The target is a bacterial MaoC-like domain-containing protein.

Target sequence: MKVRDMSQDSPVQMSFDVPRDARYFEDYVPGSCFQFGGVEVHQNEIIEFAAQFDPQPIHLDRDAAESGPFRGIIASGWHTIGLMMRLFVEHYLTSAASMASPGVDEVRWSVPVRPGDQLQVRITITEARPSRTKADRGLVHSFVEAVNQRDEVVASFKAMNIIGKRPSASRQ

Starting antibody Fv, numbered sequentially along each chain: VH: EVQLVESGGGLIQPGGSLRLSCAASGLTIGRYSMSWVRQAPGKGLEWVSVITTPTLIHYADSVKGRFTISRDNSKNTLYLQMNSLRAEDTAVYYCARRKKNIFSWGQGTLVTVSS VL: DIQMTQSPSSLSASVGDRVTITCQASQDIYYYLNWYQQKPGKAPKLLIYDADKLHTGVPSRFSGSGSGTDFTFTISSLQPEDIATYYCQQTAKITITFGQGTRLEIK

Co-folded model of the target and the binder:
């Protein structure tokens, strides 16, 4: 058992009744909203990611970025999505029953992410429905938001995850 | 104990505007998915709108573009701004809080839209 | 959108009778279904959640069953205070929907 620091004024905070290694489809209840602890964004990691995957001057070149529209280096949007996915896996996604993801929808970047920012993820379960063709699994829809230290949503996407049902699920 | 108290209903002419409020106690409103549900006289329950986060908001097609759901976490209050009201918007409006699959309801506030 | 269809629309029964109301969803909603009782001038009162779980303080004569698309609500022995309209509600999505209601009267 863990006790989270309740001094945080988190706007939406629910807890799962079970740890990640004991979660199944039935534990992902529509309407539940979670917020998970964060990650600090580091400039050297911004540059490193961008050099490989998004080599735009606003992500790589300090002088060019200072002269640009954001007045400093900002993280690639794809780097931000990667950090969100890390927190999603570490805190939210079942390690016992995750099967696959058919994709994500409606990726949005709304606030620049800068060196020193602290990101948390806020996750709302928007729908959970059984598979029409396979009785042992269901599809969970999640709205995933990255929130910075100023409580601003910096990025969001809609996630879909195929998750196995509890093997001997009962009504109890 | 959880208590939700709606207010702001009344008589209004078609095309008018009203703002409904739902004051919450015994819960922190910003931690939950919050809904407005309405019931026209003699009719069934109709979901109107839901807010779960400041950016996760949905509306029924019949009110989309005319109604705006919002909340003020510092006042622990949910709002429904209703514009361009029509006779078919006449109903008792309920505030509802979702905690997992259990809903808590307010007492309702009557909105009458009549010429 | 998930459509919820209740049957019957209205029902008359005698005190002591077993009363059954059904609800059908337009798609598989697993067990994400609630049943409510509503008396005139009052807010809906939750009786059953997650298809078959009795909410705190609700008399044991009320029960629910089913999963998938077909659900049943039962009053095992009708009491005079059970005169009300009953609604099913799907909770499989954050955009919830209700059945049209079943009006229950005593003969």
């Amino acid at each position: 058992m863990k006790v989270r620091d309740m001094s945080q004024d988190s706007p939406v905070q629910m807890s799962f009744d079970v740890p990640r290694d004991a979660r199944y489809f039935e534990d992902y209840v529509p309407g539940s909203c979670f917020q998970f602890g964060g990650v600090e964004v580091h400039q050297n990691e911004i540059i490193e990611f961008a050099a490989q995957f998004d080599p735009q001057p606003i992500h790589l070149d300090r002088d060019a970025a200072e002269s640009g529209p954001f007045r400093g280096i900002i993280a690639s949007g794809w780097h931000t999505i990667g950090l969100m996915m890390r927190l999603f896996v570490e805190h939210y996604l079942t390690s016992a029953a995750s099967m696959a993801s058919p994709g994500v929808d409606e990726v949005r970047w709304s606030v620049p992410v800068r060196p020193g920012d602290q990101l948390q993820v806020r996750i709302t379960i928007t729908e959970a429905r059984p598979s029409r063709t396979k009785a042992d699994r269901g599809l969970v829809h999640s709205f995933v938001e990255a929130v910075n230290q100023r409580d601003e949503v910096v990025a969001s996407f809609k996630a879909m995850n195929i998750i196995g049902k509890r093997p001997s699920a009962s009504r109890q | 104990e959880v208590q939700l108290v709606e207010s702001g209903g009344g008589l209004i002419q078609p095309g008018g505007s009203l703002r409904l409020s739902c004051a919450a106690s015994g819960l922190t409103i910003g931690r939950y998915s919050m809904s407005w549900v309405r019931q026209a006289p003699g009719k069934g329950l109709e979901w109107v709108s839901v807010i779960t986060t400041p950016t996760l908001i949905h509306y029924a097609d019949s009110v989309k573009g005319r109604f705006t759901i919002s909340r003020d976490n510092s006042k622990n209050t949910l709002y429904l701004q209703m514009n361009s009201l029509r006779a078919e918007d006449t109903a008792v409006y309920y505030c509802a809080r979702r905690k997992k699959n259990i809903f808590s309801w307010g007492q309702g506030t009557l909105v009458t839209v009549s010429s | 959108d998930i459509q919820m269809t209740q049957s019957p629309s209205s029902l008359s029964a005698s005190v002591g009778d077993r009363v059954t109301i059904t609800c059908q969803a337009s798609q598989d909603i697993y067990y994400y279904l609630n049943w409510y009782q509503q008396k005139p001038g009052k807010a809906p009162k939750l009786l059953i959640y997650d298809a078959d779980k009795l909410h705190t303080g609700v008399p044991s004569r009320f029960s629910g069953s089913g999963s998938g698309t077909d659900f049943t609500f039962t009053i095992s022995s009708l009491q005079p205070e059970d005169i009300a309209t009953y609604y099913c509600q799907q909770t499989a999505k954050i955009t919830i929907t209700f059945g049209q209601g079943t009006r229950l009267e005593i003969k």

All structures and binding outcomes here come from prediction, and none has been measured.

Consider first H:R31S, in CDR-H1 (H: and L: mark the antibody's heavy and light chains; target residues have no prefix). It makes little difference to predicted binding. The arginine rests against V12, whereas serine only grazes the stretch from S10 to M14. The long side chain appears dispensable, but the starting design remains the best so far.

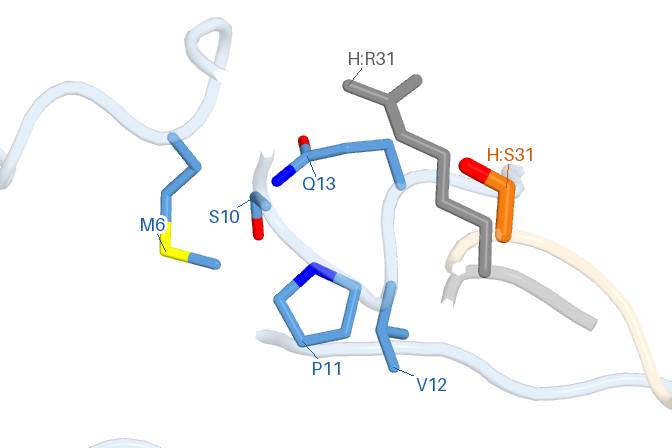
H:R31S near target residues S10, P11, V12 and Q13, with the old side chain gray, the new one orange and the target's residues blue. These views use one predicted model apiece and draw its polar contacts as dashes; some don't hold up in repeat predictions, and the text doesn't count them.

The design bearing H:Y32N and H:K99S is predicted to engage the target about as tightly as the best design so far. Neither position keeps a steady contact before or after, which may explain the tolerance. H:R31 also leaves V12 at no evident cost. The swaps are not kept.

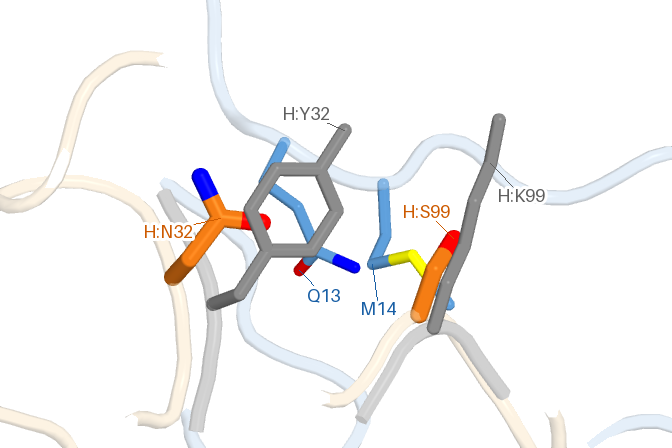
H:Y32N and H:K99S, shown with target residues Q13 and M14.

For the design combining H:T53S and L:Y31I, the predicted verdict is an improved binder. In CDR-H2, serine keeps threonine's hydrogen bond to E145 but no longer leans on R122. In CDR-L1, isoleucine gives up tyrosine's contact with E26. Elsewhere, L:Q27 meets R129, while packing is lost between H:T52 and C33, H:R98 and P30, and L:Y30 and F25. These contacts do not readily explain the gain, and neither swap can be credited alone. Both are carried forward.

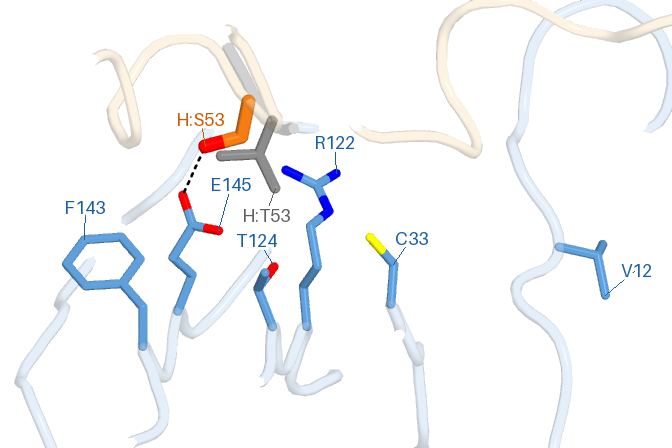
H:T53S, shown with target residues R122, T124, F143 and E145.

After H:Y32L and H:R98E, predicted binding deteriorates sharply. H:Y32 has only a faint touch on C33 to lose. H:R98, in CDR-H3, donates a hydrogen bond to the backbone of P30 and lies against G31, whereas glutamate scarcely reaches either. The L:Q27 contact with R129 also goes. A carboxylate cannot donate to a backbone carbonyl, so H:R98E is the likelier cause, although it is not tested alone. Both swaps are discarded.

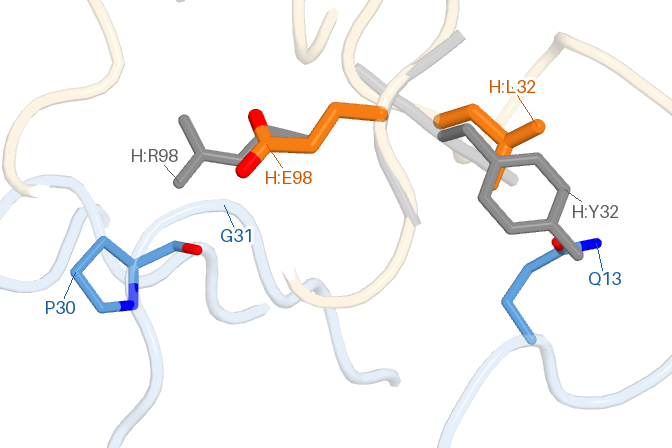
H:Y32L and H:R98E, shown with target residues Q13, P30 and G31.

Next is H:R31S on the updated design, with no appreciable predicted change from the best design so far. Here arginine merely brushes P11, Q13 and C33, while serine sits against V12 and hydrogen-bonds to its backbone. A new hydrogen bond need not bring a net gain, perhaps because its partners must first give up water. Arginine stays.

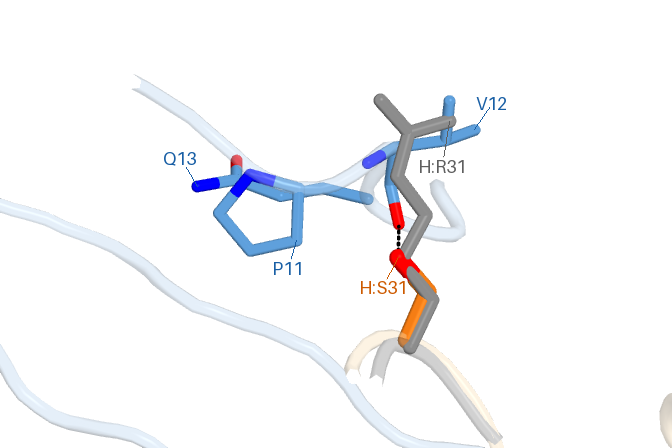
H:R31S, shown with target residues P11, V12 and Q13.

In terms of predicted binding, the H:T52I design is impaired. Threonine and isoleucine both contact T124 from this CDR-H2 position, and H:K100 gains a contact with M14. The swap replaces a hydroxyl with nonpolar bulk, but the contacts do not show why that is unfavorable here. It is dropped.

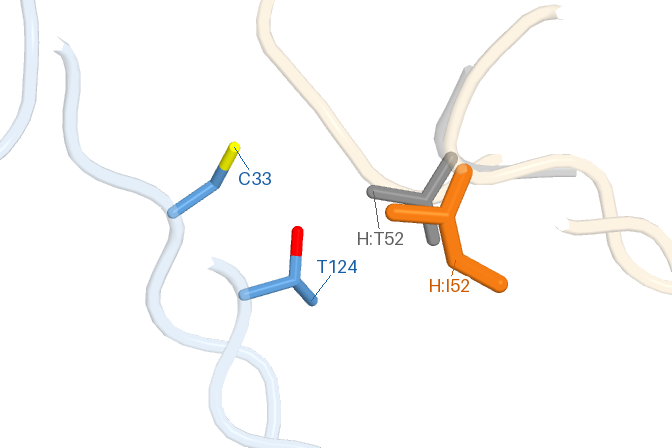
H:T52I, shown with target residues C33 and T124.

Now consider H:S33L, in CDR-H1. It helps predicted binding. Serine hardly reaches G31 and C33, but leucine settles against both and extends to T124. The larger nonpolar side chain probably covers a patch of the target's strands that serine leaves open. The gain comes even though H:T52 loosens from T124, L:Q27 loosens from R129, and framework residue H:R71 comes near the similarly charged R122. This becomes the best design so far.

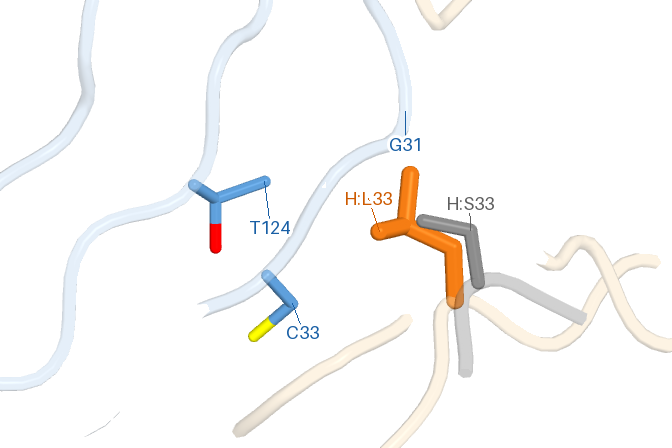
H:S33L, shown with target residues G31, C33 and T124.

The design bearing L:Y32V is expected to engage the target less tightly than the best design so far. This CDR-L1 tyrosine lies against P30, while valine makes no lasting contact. Aromatic rings pair well with proline, and valine is probably too short to take over. Tyrosine is retained.

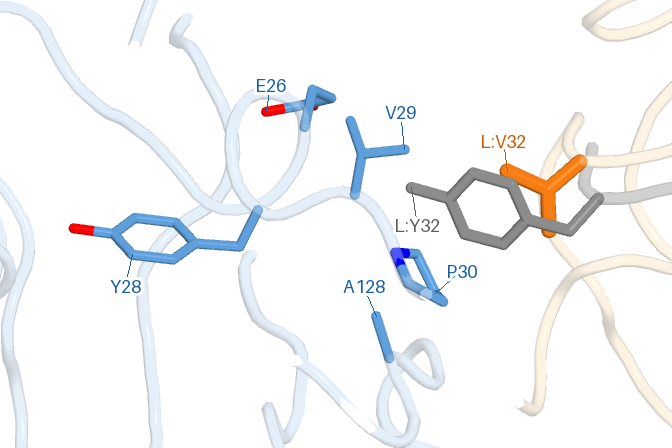
L:Y32V, shown with target residues Y28, V29, P30 and A128.

For H:R31S, now in the presence of H:L33, the predicted verdict is an equivalent binder. Arginine here contacts Q13 and hydrogen-bonds to Q35; serine bonds to the backbone of V12 instead. The arginine's partners shift from design to design, which suggests that none is an anchor. The swap is not adopted.

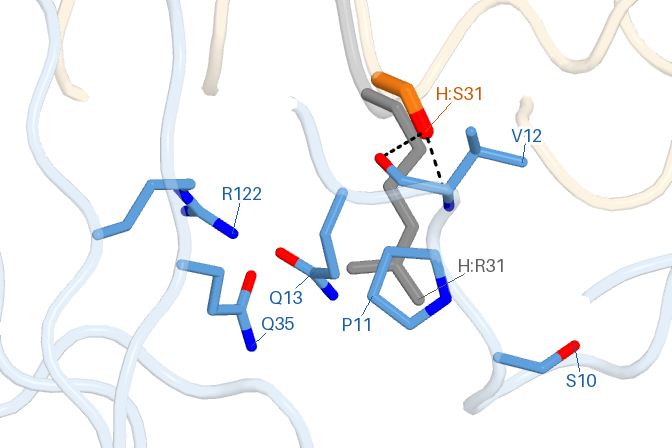
H:R31S, shown with target residues V12, Q13 and Q35.

After H:N101T, in CDR-H3, modelled binding improves. Both asparagine and threonine only skim V29 and P30, but the neighboring H:K100 gains a backbone-to-backbone hydrogen bond with G31. The effect may therefore be indirect, with the β-branched threonine favoring a loop shape that lines up the two backbones. The swap is carried forward.

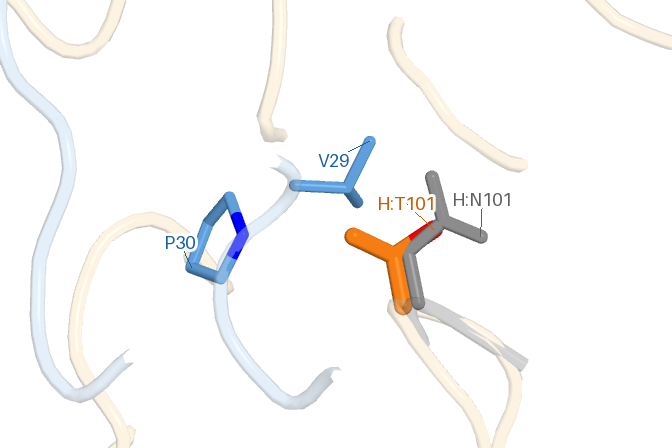
H:N101T, shown with target residues V29 and P30.

Next is H:T55N, in CDR-H2, with essentially no predicted change from the best design so far. Threonine touches F143 and V153 and hydrogen-bonds to E145. Asparagine keeps only the F143 contact, while H:L56 gains one with T126, possibly in compensation. Threonine stays.

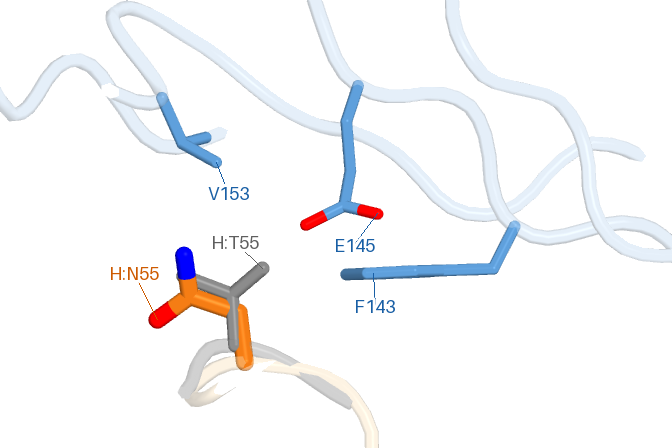
H:T55N, shown with target residues F143, E145 and V153.

As for predicted binding, H:T52I on the current design leaves it about unchanged. Threonine now makes only glancing contact with C33 and T124, and isoleucine fits against C33. The same swap is unfavorable in the earlier design, so its cost seems to depend on its surroundings, which now include H:L33 and H:T101. It is not kept.

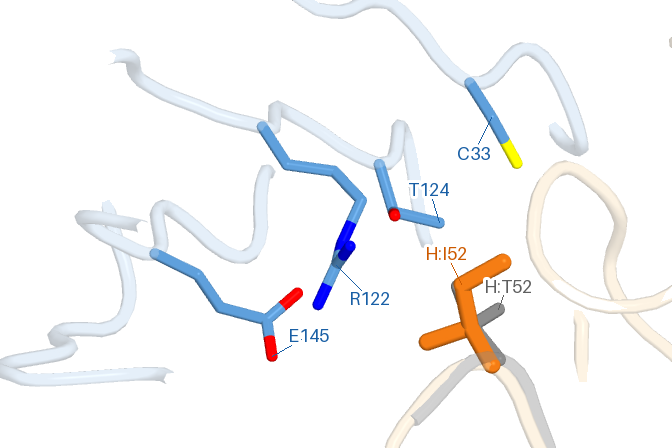
H:T52I, shown with target residues C33, R122, T124 and E145.

Take H:T55S. It leaves predicted binding much as it is. Serine preserves the hydrogen bond to E145 and the contact with F143 but, lacking threonine's methyl group, loses V153. Together with the asparagine result, this suggests that V153 contributes little. The best design so far stands.

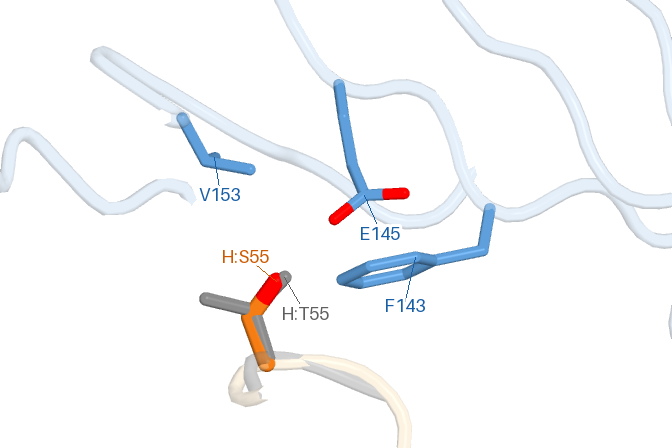
H:T55S, shown with target residues F143, E145 and V153.

The design bearing L:Y30W, in CDR-L1, is predicted to hold the target about as tightly as the best design so far. Tryptophan keeps tyrosine's contacts with E26 and P130 and also reaches F25. Either aromatic side chain seems adequate for this surface, and tyrosine remains.

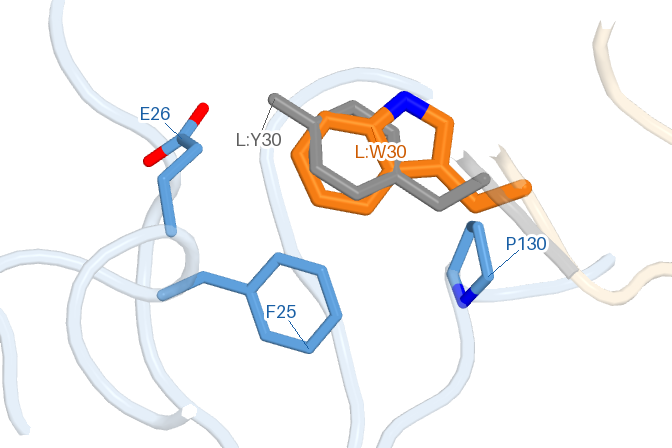
L:Y30W, shown with target residues F25, E26 and P130.

Next is L:Q27R, also in CDR-L1, which is predicted to be level with the best design so far. Glutamine lightly brushes E127 and R129. Arginine forms a salt bridge with E127 but also lies against the positively charged R129, so attraction and repulsion may cancel. Elsewhere, H:R31 picks up a contact with D9. The swap is set aside.

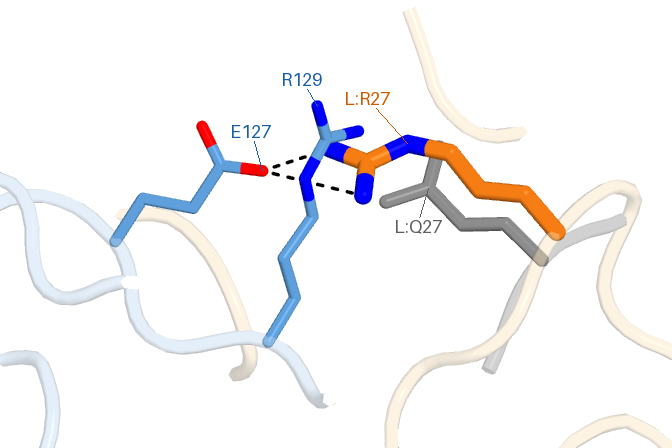
L:Q27R, shown with target residues E127 and R129.

The best design overall carries H:S33L, H:T53S, H:N101T and L:Y31I. It is predicted to bind far better than the starting design, and its interface is modelled with confidence.

Final sequence: VH: EVQLVESGGGLIQPGGSLRLSCAASGLTIGRYLMSWVRQAPGKGLEWVSVITSPTLIHYADSVKGRFTISRDNSKNTLYLQMNSLRAEDTAVYYCARRKKTIFSWGQGTLVTVSS VL: DIQMTQSPSSLSASVGDRVTITCQASQDIYIYLNWYQQKPGKAPKLLIYDADKLHTGVPSRFSGSGSGTDFTFTISSLQPEDIATYYCQQTAKITITFGQGTRLEIK

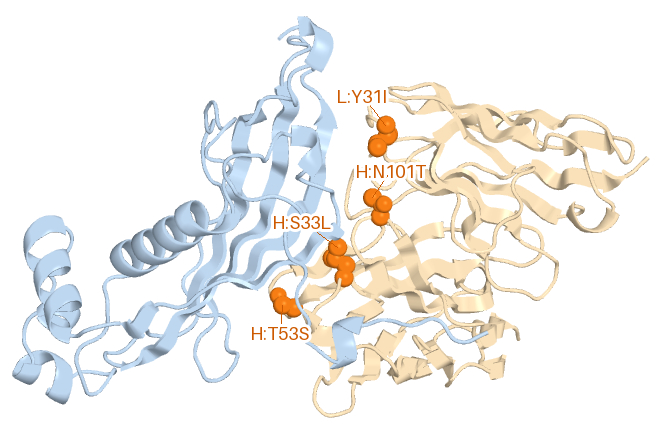
The whole final complex, with the target pale blue, the binder pale orange and the side chains that differ from the start as orange spheres.

The predictions favor a binder that covers the target's strands and pairs with its exposed backbone. A nonpolar side chain with the reach of H:L33 suits G31, C33 and T124, while H:L56 covers T124 and F143. Around P30 and G31, the favored arrangement has an aromatic ring at L:Y32, a long hydrogen-bond donor at H:R98, and H:T101 beside the backbone bond made by H:K100. The small hydroxyl side chains of H:S53 and H:T55 meet E145, although the latter position also accepts serine or asparagine. L:Y30, or tryptophan in its place, suits E26 and P130. L:A92 and L:I94 bond backbone to backbone with A128 and T126, though no swap tests their importance.

The predictions argue against shortening L:Y32 to valine and against reversing the charge of H:R98, at least together with H:Y32L. Isoleucine in place of H:T52 is neutral at best. Neither serine in place of H:R31 nor a salt bridge to E127 that brings positive charge beside R129 offers a predicted gain.